# Nanobody substitutions against an HNH endonuclease motif protein

The target is an HNH endonuclease signature motif containing protein from Mycolicibacterium.

Target sequence: MKSTGFPPLVRTLIYERAAGRCERCDEWASDVELHHRRPRGAGGSRRDDTNVPSNGVALCAACHRTVESHRSKAFDDGWLVRQSQSPKDIPVYRRGEWVLLDDEGFMRFVEVEAS

Starting nanobody, numbered sequentially rather than by an antibody scheme: QVQLVESGGGSVQAGGSLRLSCAASGNPLTNYVVGWFRQAPGKEREGVAALATLLGRTYYADSVKGRFTVSLDNAKNTVYLQMNSLKPEDTALYYCAAYNLDDDDGGRFSWDDAYWGQGTQVTVSA

Computed backbone of the complex, before any changes:
Amino acid sequence: MKSTGFPPLVRTLIYERAAGRCERCDEWASDVELHHRRPRGAGGSRRDDTNVPSNGVALCAACHRTVESHRSKAFDDGWLVRQSQSPKDIPVYRRGEWVLLDDEGFMRFVEVEAS
Amino acid sequence: QVQLVESGGGSVQAGGSLRLSCAASGNPLTNYVVGWFRQAPGKEREGVAALATLLGRTYYADSVKGRFTVSLDNAKNTVYLQMNSLKPEDTALYYCAAYNLDDDDGGRFSWDDAYWGQGTQVTVSA
Repeated sequence: MKSTGFPPLVRTLIYERAAGRCERCDEWASDVELHHRRPRGAGGSRRDDTNVPSNGVALCAACHRTVESHRSKAFDDGWLVRQSQSPKDIPVYRRGEWVLLDDEGFMRFVEVEAS
Repeated sequence: QVQLVESGGGSVQAGGSLRLSCAASGNPLTNYVVGWFRQAPGKEREGVAALATLLGRTYYADSVKGRFTVSLDNAKNTVYLQMNSLKPEDTALYYCAAYNLDDDDGGRFSWDDAYWGQGTQVTVSA
């Protein structure tokens, strides 16, 4: 049974980055799920950057539902990444700051131009 | 398979300091998220600090940021919560909890599935 597709080390790096809190709302949650920012699609994905830390985020169940049900906003905020994009290049509005996530489980703060 | 025992609680006057210990036995805390929680009478349990043991990342609730520090001593398999500048509103029963990231349920994490200690009381008088 494949529930996430992230390998164990990648899941560890994402959880370490999240430290027991939702990465979107920053609340201490009793239930935190891993979300692929760029969806895997039907039949899975062979791309090298599908199951890496830059494409994974830890979300509470409520935020996970919000991202999936409000897709336009989620793309604007970087919680969803389009198939034509690389997750490491798309900022995400994480815990009140714009950040770029890298493939080693770290991040850096960035400025996002107003549009 | 981890058992947690908190210690170091007690009574202090406001402005004082205490250091809580969360001693783990059974397995090393090599790939865990360890959280400190507190519950005051009549209130819900709340998270105050966390430490991810692999890379040493720490997080603090806004109410304790700058006053509390969490750390790990790998040799003693013990996580500490150093509490400085204590206030009466810090009075609570303090728990530690540890979640083994190697045992995640296919990418889900829940504090309900963590190992929990029995708690240690902290009382801060005005």

Nothing here is measured in a lab: the structures and outcomes are all computed predictions.

## The CDR3 and CDR2 loops

Q: The binder's Ser110 hydrogen-bonds to the backbone of target Ser30. What does Ser110Gln do?

A: The ranking is unchanged, so the starting design remains the current lead. Glutamine rests against target Ser30 and Asp31, and this packing may offset the lost hydrogen bond.

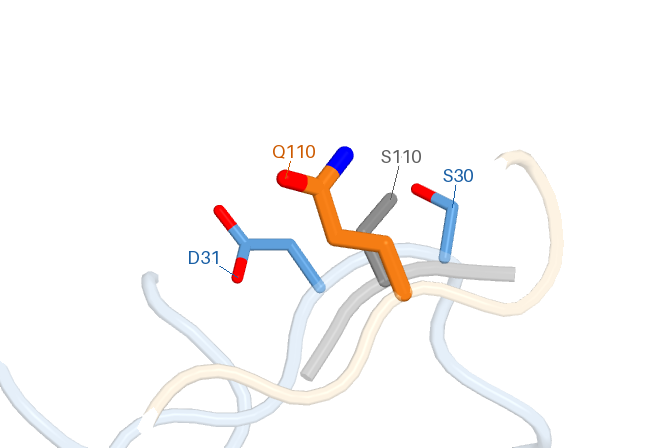
Ser110Gln beside target Ser30 and Asp31, with the old side chain gray, the new one orange and target residues blue. Each close-up shows one of several predicted models, with close polar atoms joined by dashes; the discussion ignores those that don't recur across predictions.

Q: In CDR3, the backbones of Gly107 and Arg108 hydrogen-bond to target Tyr15, and Arg108 forms a salt bridge with target Asp31. Phe109 lies against target Tyr15 and Gly20, while Gly107 and Phe109 pair backbones with target Leu34 and Val32, respectively. How does Gly107Glu/Arg108Asn/Phe109Trp fare?

A: It ranks far lower, with no reliable placement on the target. Added bulk may disrupt the backbone pairing, though no single substitution can be blamed.

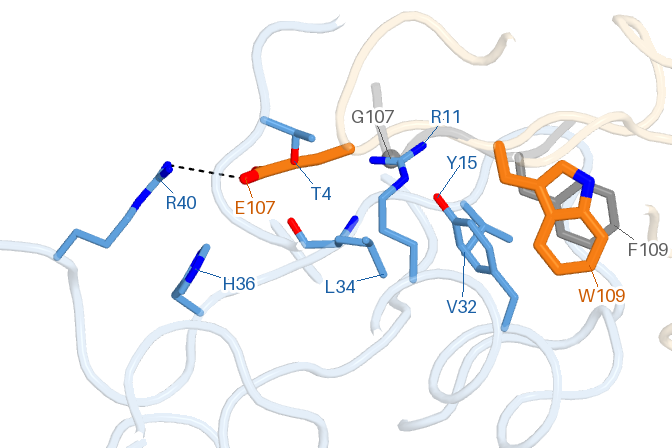
Gly107Glu and Phe109Trp near target Tyr15, Val32 and Leu34.

Q: The binder's Leu55 contacts target Glu16, Arg57 reaches target Arg17, Gly105 and Phe106, and Phe109 covers target Tyr15 and Gly20. What about Leu55Ile/Arg57Leu/Phe109Arg?

A: This variant also ranks far worse, and its position is uncertain. Both variants replace Phe109, suggesting that its ring matters, but neither isolates it.

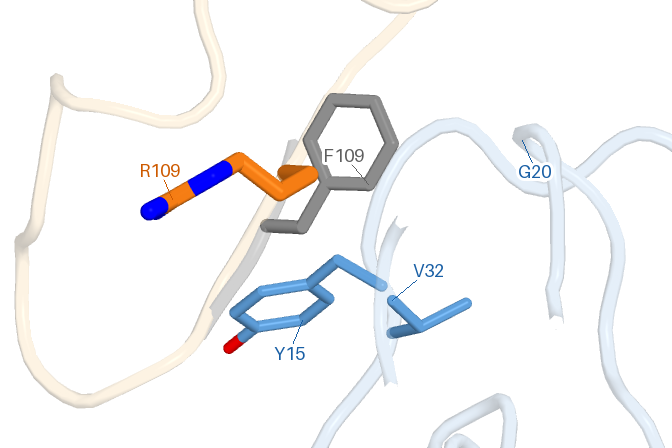
Phe109Arg with target Tyr15, Gly20 and Val32.

Q: The binder's Gly106 only grazes target Thr4. What is the effect of Gly106Asp?

A: It is predicted to be harmless, without displacing the current lead. Aspartate meets target Ser3, so this edge of the interface seems to have room for a side chain.

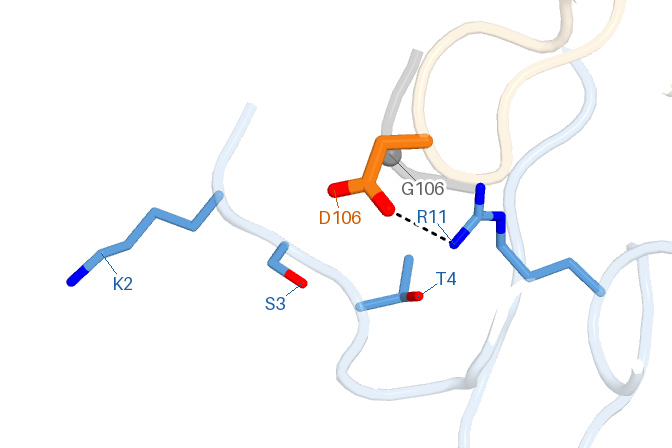
Gly106Asp near target Lys2, Ser3, Thr4 and Arg11.

Q: The binder's Leu101 leans on Tyr15 in the target's helix. How does Leu101Ala compare?

A: It ranks lower. Alanine hardly reaches target Thr12 and Tyr15, and the binder's Asp104 also stops packing against Tyr15. A methyl group is probably too small to cover the aromatic ring.

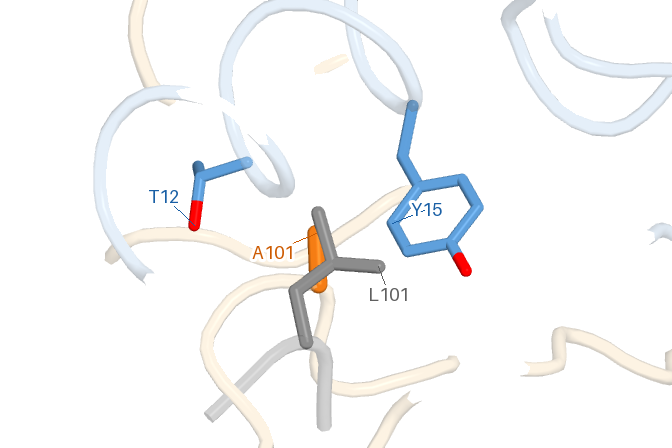
Leu101Ala opposite target Thr12 and Tyr15.

## The CDR1 loop

Q: The binder's Thr30 has no consistent contact with the target. What does Thr30Lys do?

A: The variant ranks higher and becomes the current lead. Lysine makes no lasting contact either. Elsewhere, the binder's Phe109 and Trp111 gain packing with target Ala29, and Trp111 pairs backbones with it, while Asp104 loses packing with target Arg11 and Tyr15. Any benefit appears indirect.

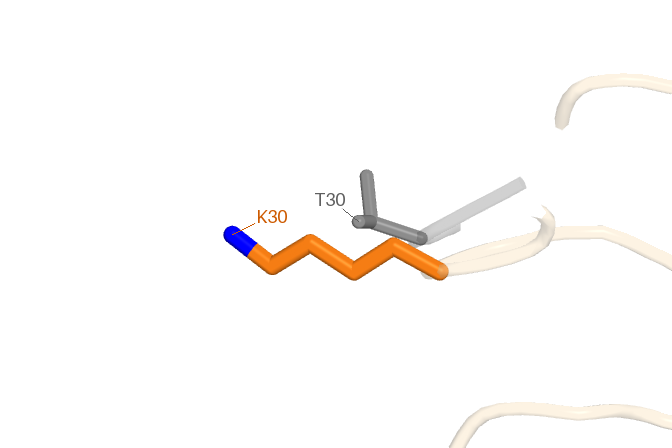
Thr30Lys, with no target residue close enough to draw.

Q: The binder's Pro28 also lacks a regular partner on the target. What happens when Pro28Thr is added?

A: It is predicted to be helpful and joins Thr30Lys in the current lead. Threonine gains no contact, so the interface does not explain the result. Removing proline's backbone constraint might let CDR1 settle differently.

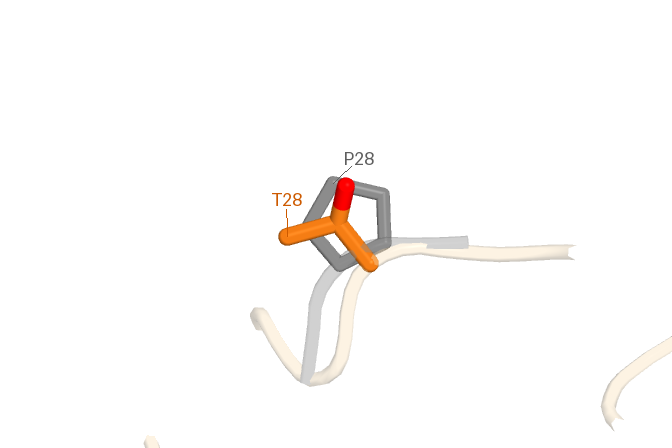
Pro28Thr, with no target residue within drawing range.

## Around the target's Glu16 and Ala19

Q: Ala52 in CDR2 sits against target Glu16. How does Ala52Ser fare?

A: In this background it ranks far worse, and no dependable complex emerges. That leaves no contacts to explain why one added hydroxyl costs so much.

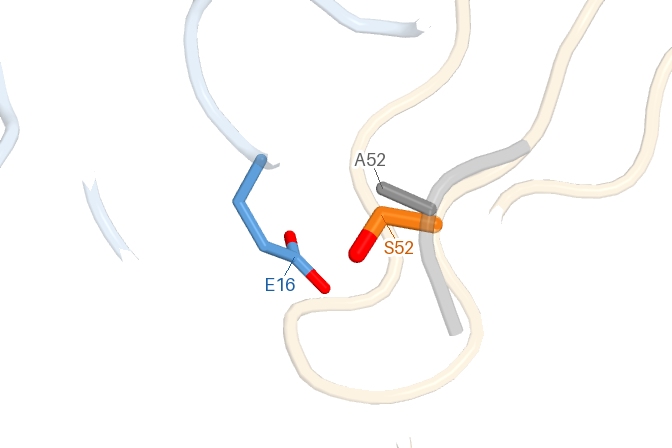
Ala52Ser laid onto the earlier design's pose, beside target Glu16.

Q: The binder's Arg57 hydrogen-bonds to the backbone of target Gly105 and touches target Phe106. What does Arg57Phe do?

A: It ranks better and is carried forward. The ring packs against target Glu16, Arg17, Phe106 and Met107, and the binder's Leu55 now reaches target Leu13. Covering this partly hydrophobic patch probably outweighs the lost hydrogen bond, and removing a positive charge near target Arg17 may also help.

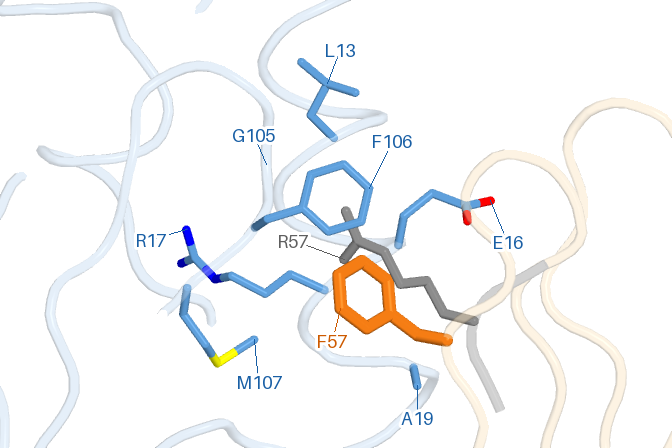
Arg57Phe among target Glu16, Arg17, Phe106 and Met107.

Q: The binder's Val33 nestles against target Ala19. What is the result of Val33Ala?

A: The substitution is predicted to be very harmful. Alanine loses hold of the target, and the binder's Phe109 and Trp111 lose target Ala29. New hydrogen bonds to target Thr12 and Tyr15 do not compensate. Valine likely fills a space that helps seat the binder.

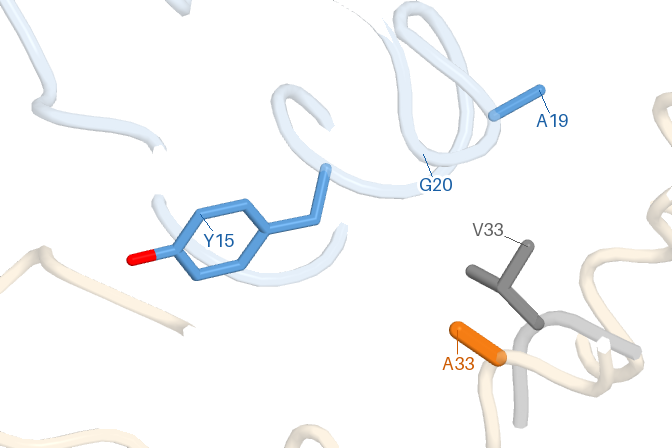
Val33Ala near target Tyr15, Ala19 and Gly20.

## Charged side chains in CDR3

Q: The binder's Asp104 forms a salt bridge with target Arg11. How does Asp104Thr compare?

A: It ranks about level, and the current lead stays. Threonine only brushes target Arg11, suggesting that the salt bridge adds little, as is common for pairs exposed to water.

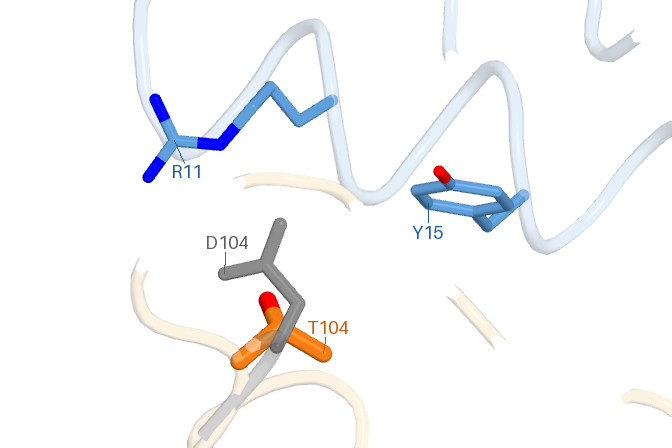
Asp104Thr with target Arg11 and Tyr15.

Q: The binder's Arg108 forms salt bridges with target Asp31 and Glu33. What does Arg108His do?

A: The ranking hardly moves, and the substitution is not kept. Histidine hydrogen-bonds to both acidic residues and still packs against Glu33, so a hydrogen-bond donor may suffice here without a full positive charge.

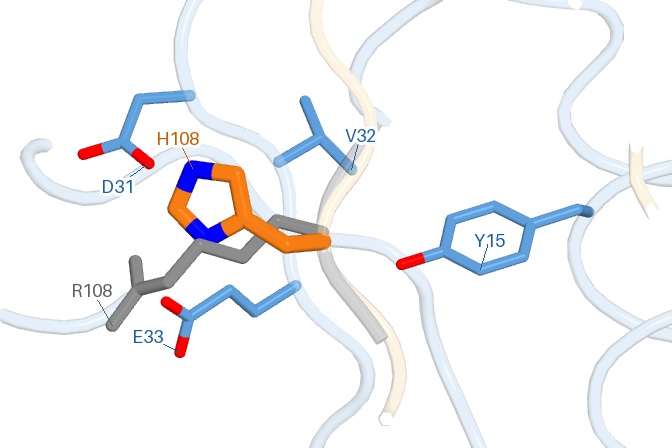
Arg108His beside target Asp31, Val32 and Glu33.

## The target's helix and nearby loops

Q: The binder's Asn31 skims target Thr12 and Glu16, Tyr32 skims Glu16, and Ala52 packs against it. How does Asn31Thr/Tyr32Gln/Ala52Ser fare?

A: It ranks higher, and all three substitutions enter the current lead. The binder's Ser52 hydrogen-bonds to both the backbone and side chain of target Glu16, which Thr31 and Gln32 touch only lightly. Those bonds may help, but Ala52Ser alone ranked far lower earlier. The two CDR1 substitutions or the intervening Arg57Phe could account for the difference, so no one substitution earns the credit.

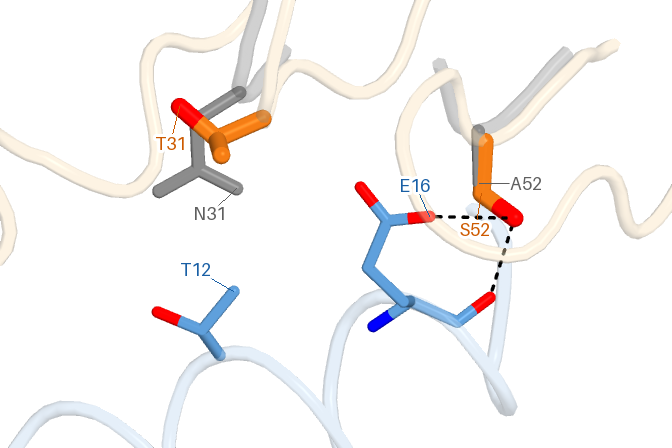
Ala52Ser and Asn31Thr near target Thr12 and Glu16.

Q: The binder's Asp104 pairs with target Arg11, and Gly107 now just grazes target Tyr15. Trp111 covers target Gly20, Trp28 and Ala29 and hydrogen-bonds to the backbones of Gly20 and Ala29. What about Asp104Leu/Gly107Asp/Trp111Tyr?

A: The variant ranks much lower. Leu104 meets target Tyr15, and Asp107 pairs backbones with target Leu34. Tyr111 shifts toward target Ser30 and loses Gly20, while the binder's Tyr59 loses target Trp28. The missing indole ring is a plausible cause, but the three effects cannot be separated.

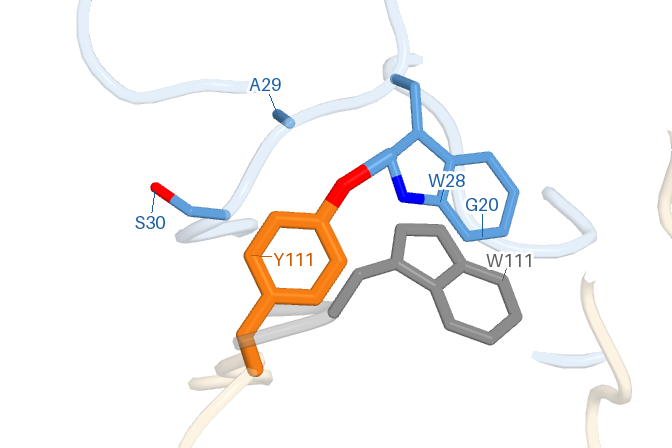
Trp111Tyr with target Gly20, Trp28, Ala29 and Ser30.

Q: The binder's Ser52 both packs against and hydrogen-bonds to target Glu16. What does Ser52Leu do?

A: It ranks far worse, with no trustworthy pose. Leucine is probably too bulky for a site that has so far held only alanine or serine.

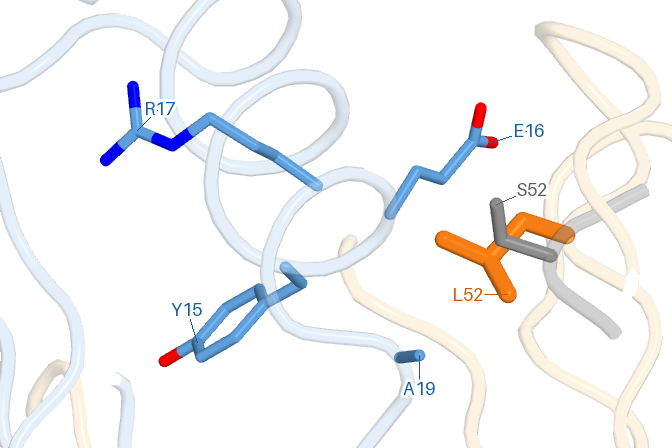
Ser52Leu near target Tyr15, Glu16, Arg17 and Ala19.

Q: How does Ser52Pro, at the same contact with target Glu16, compare?

A: This too is predicted to be strongly harmful. Proline touches target Glu16 and Ala19 but loses serine's hydrogen bonds. Since alanine managed without those bonds in earlier designs, the rigid ring may also strain CDR2.

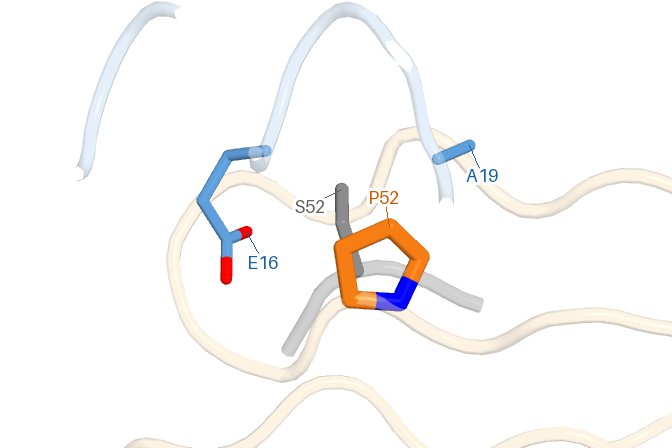
Ser52Pro against target Glu16 and Ala19.

Q: The binder's Leu101 now spans target Thr12, Tyr15 and Glu16. What is the effect of Leu101Ile?

A: The two rank about equally, and the current lead keeps leucine. Isoleucine retains target Thr12 and Tyr15, though not Glu16. Together with the alanine result, this suggests that hydrophobic bulk matters more here than exact shape.

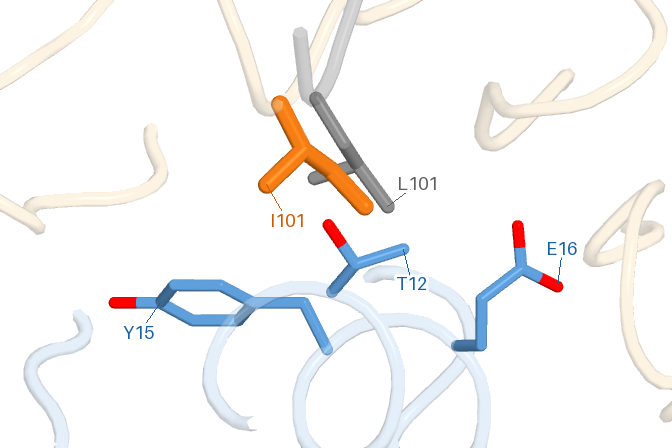
Leu101Ile opposite target Thr12, Tyr15 and Glu16.

## What the target wants from a binder

The best design carries Pro28Thr/Thr30Lys/Asn31Thr/Tyr32Gln/Ala52Ser/Arg57Phe. It ranks far higher than the start, and its interface is confidently predicted.

Best design: QVQLVESGGGSVQAGGSLRLSCAASGNTLKTQVVGWFRQAPGKEREGVAALSTLLGFTYYADSVKGRFTVSLDNAKNTVYLQMNSLKPEDTALYYCAAYNLDDDDGGRFSWDDAYWGQGTQVTVSA

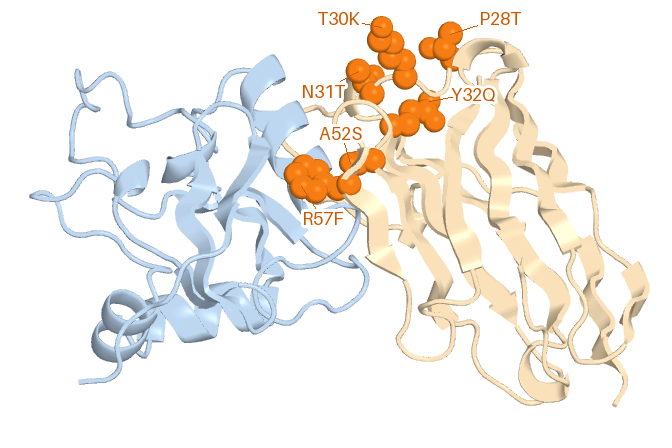
The whole final complex, with the target pale blue, the binder pale orange and side chains that differ from the start as orange spheres.

The predictions favor nonpolar packing along the target's helix and beside it: the binder's Val33 on target Ala19, leucine or isoleucine at binder position 101 on target Tyr15, and phenylalanine at binder position 57 against target Arg17, Phe106 and Met107. Target Glu16 takes hydrogen bonds from the backbone of binder residues 53 to 55. Binder position 52 beside it should stay small, with serine favored only in the setting of the later substitutions.

The binder's Phe109 and Trp111 cover target Gly20 and Ala29 and pair backbones with the target. They and Gly107 seem worth keeping, although each was changed only in combination. The binder's Phe37, Ala50 and Tyr59 join Trp111 around target Trp28, but are untested. Threonine at binder position 28 and lysine at 30 are favored despite making no steady contact, and positions 104, 106, 108 and 110 each tolerate the polar replacement tried alone.

The predictions argue against shrinking the binder's Val33 or Leu101 to alanine, putting leucine or proline at its position 52, and replacing several of its CDR3 contact residues at once.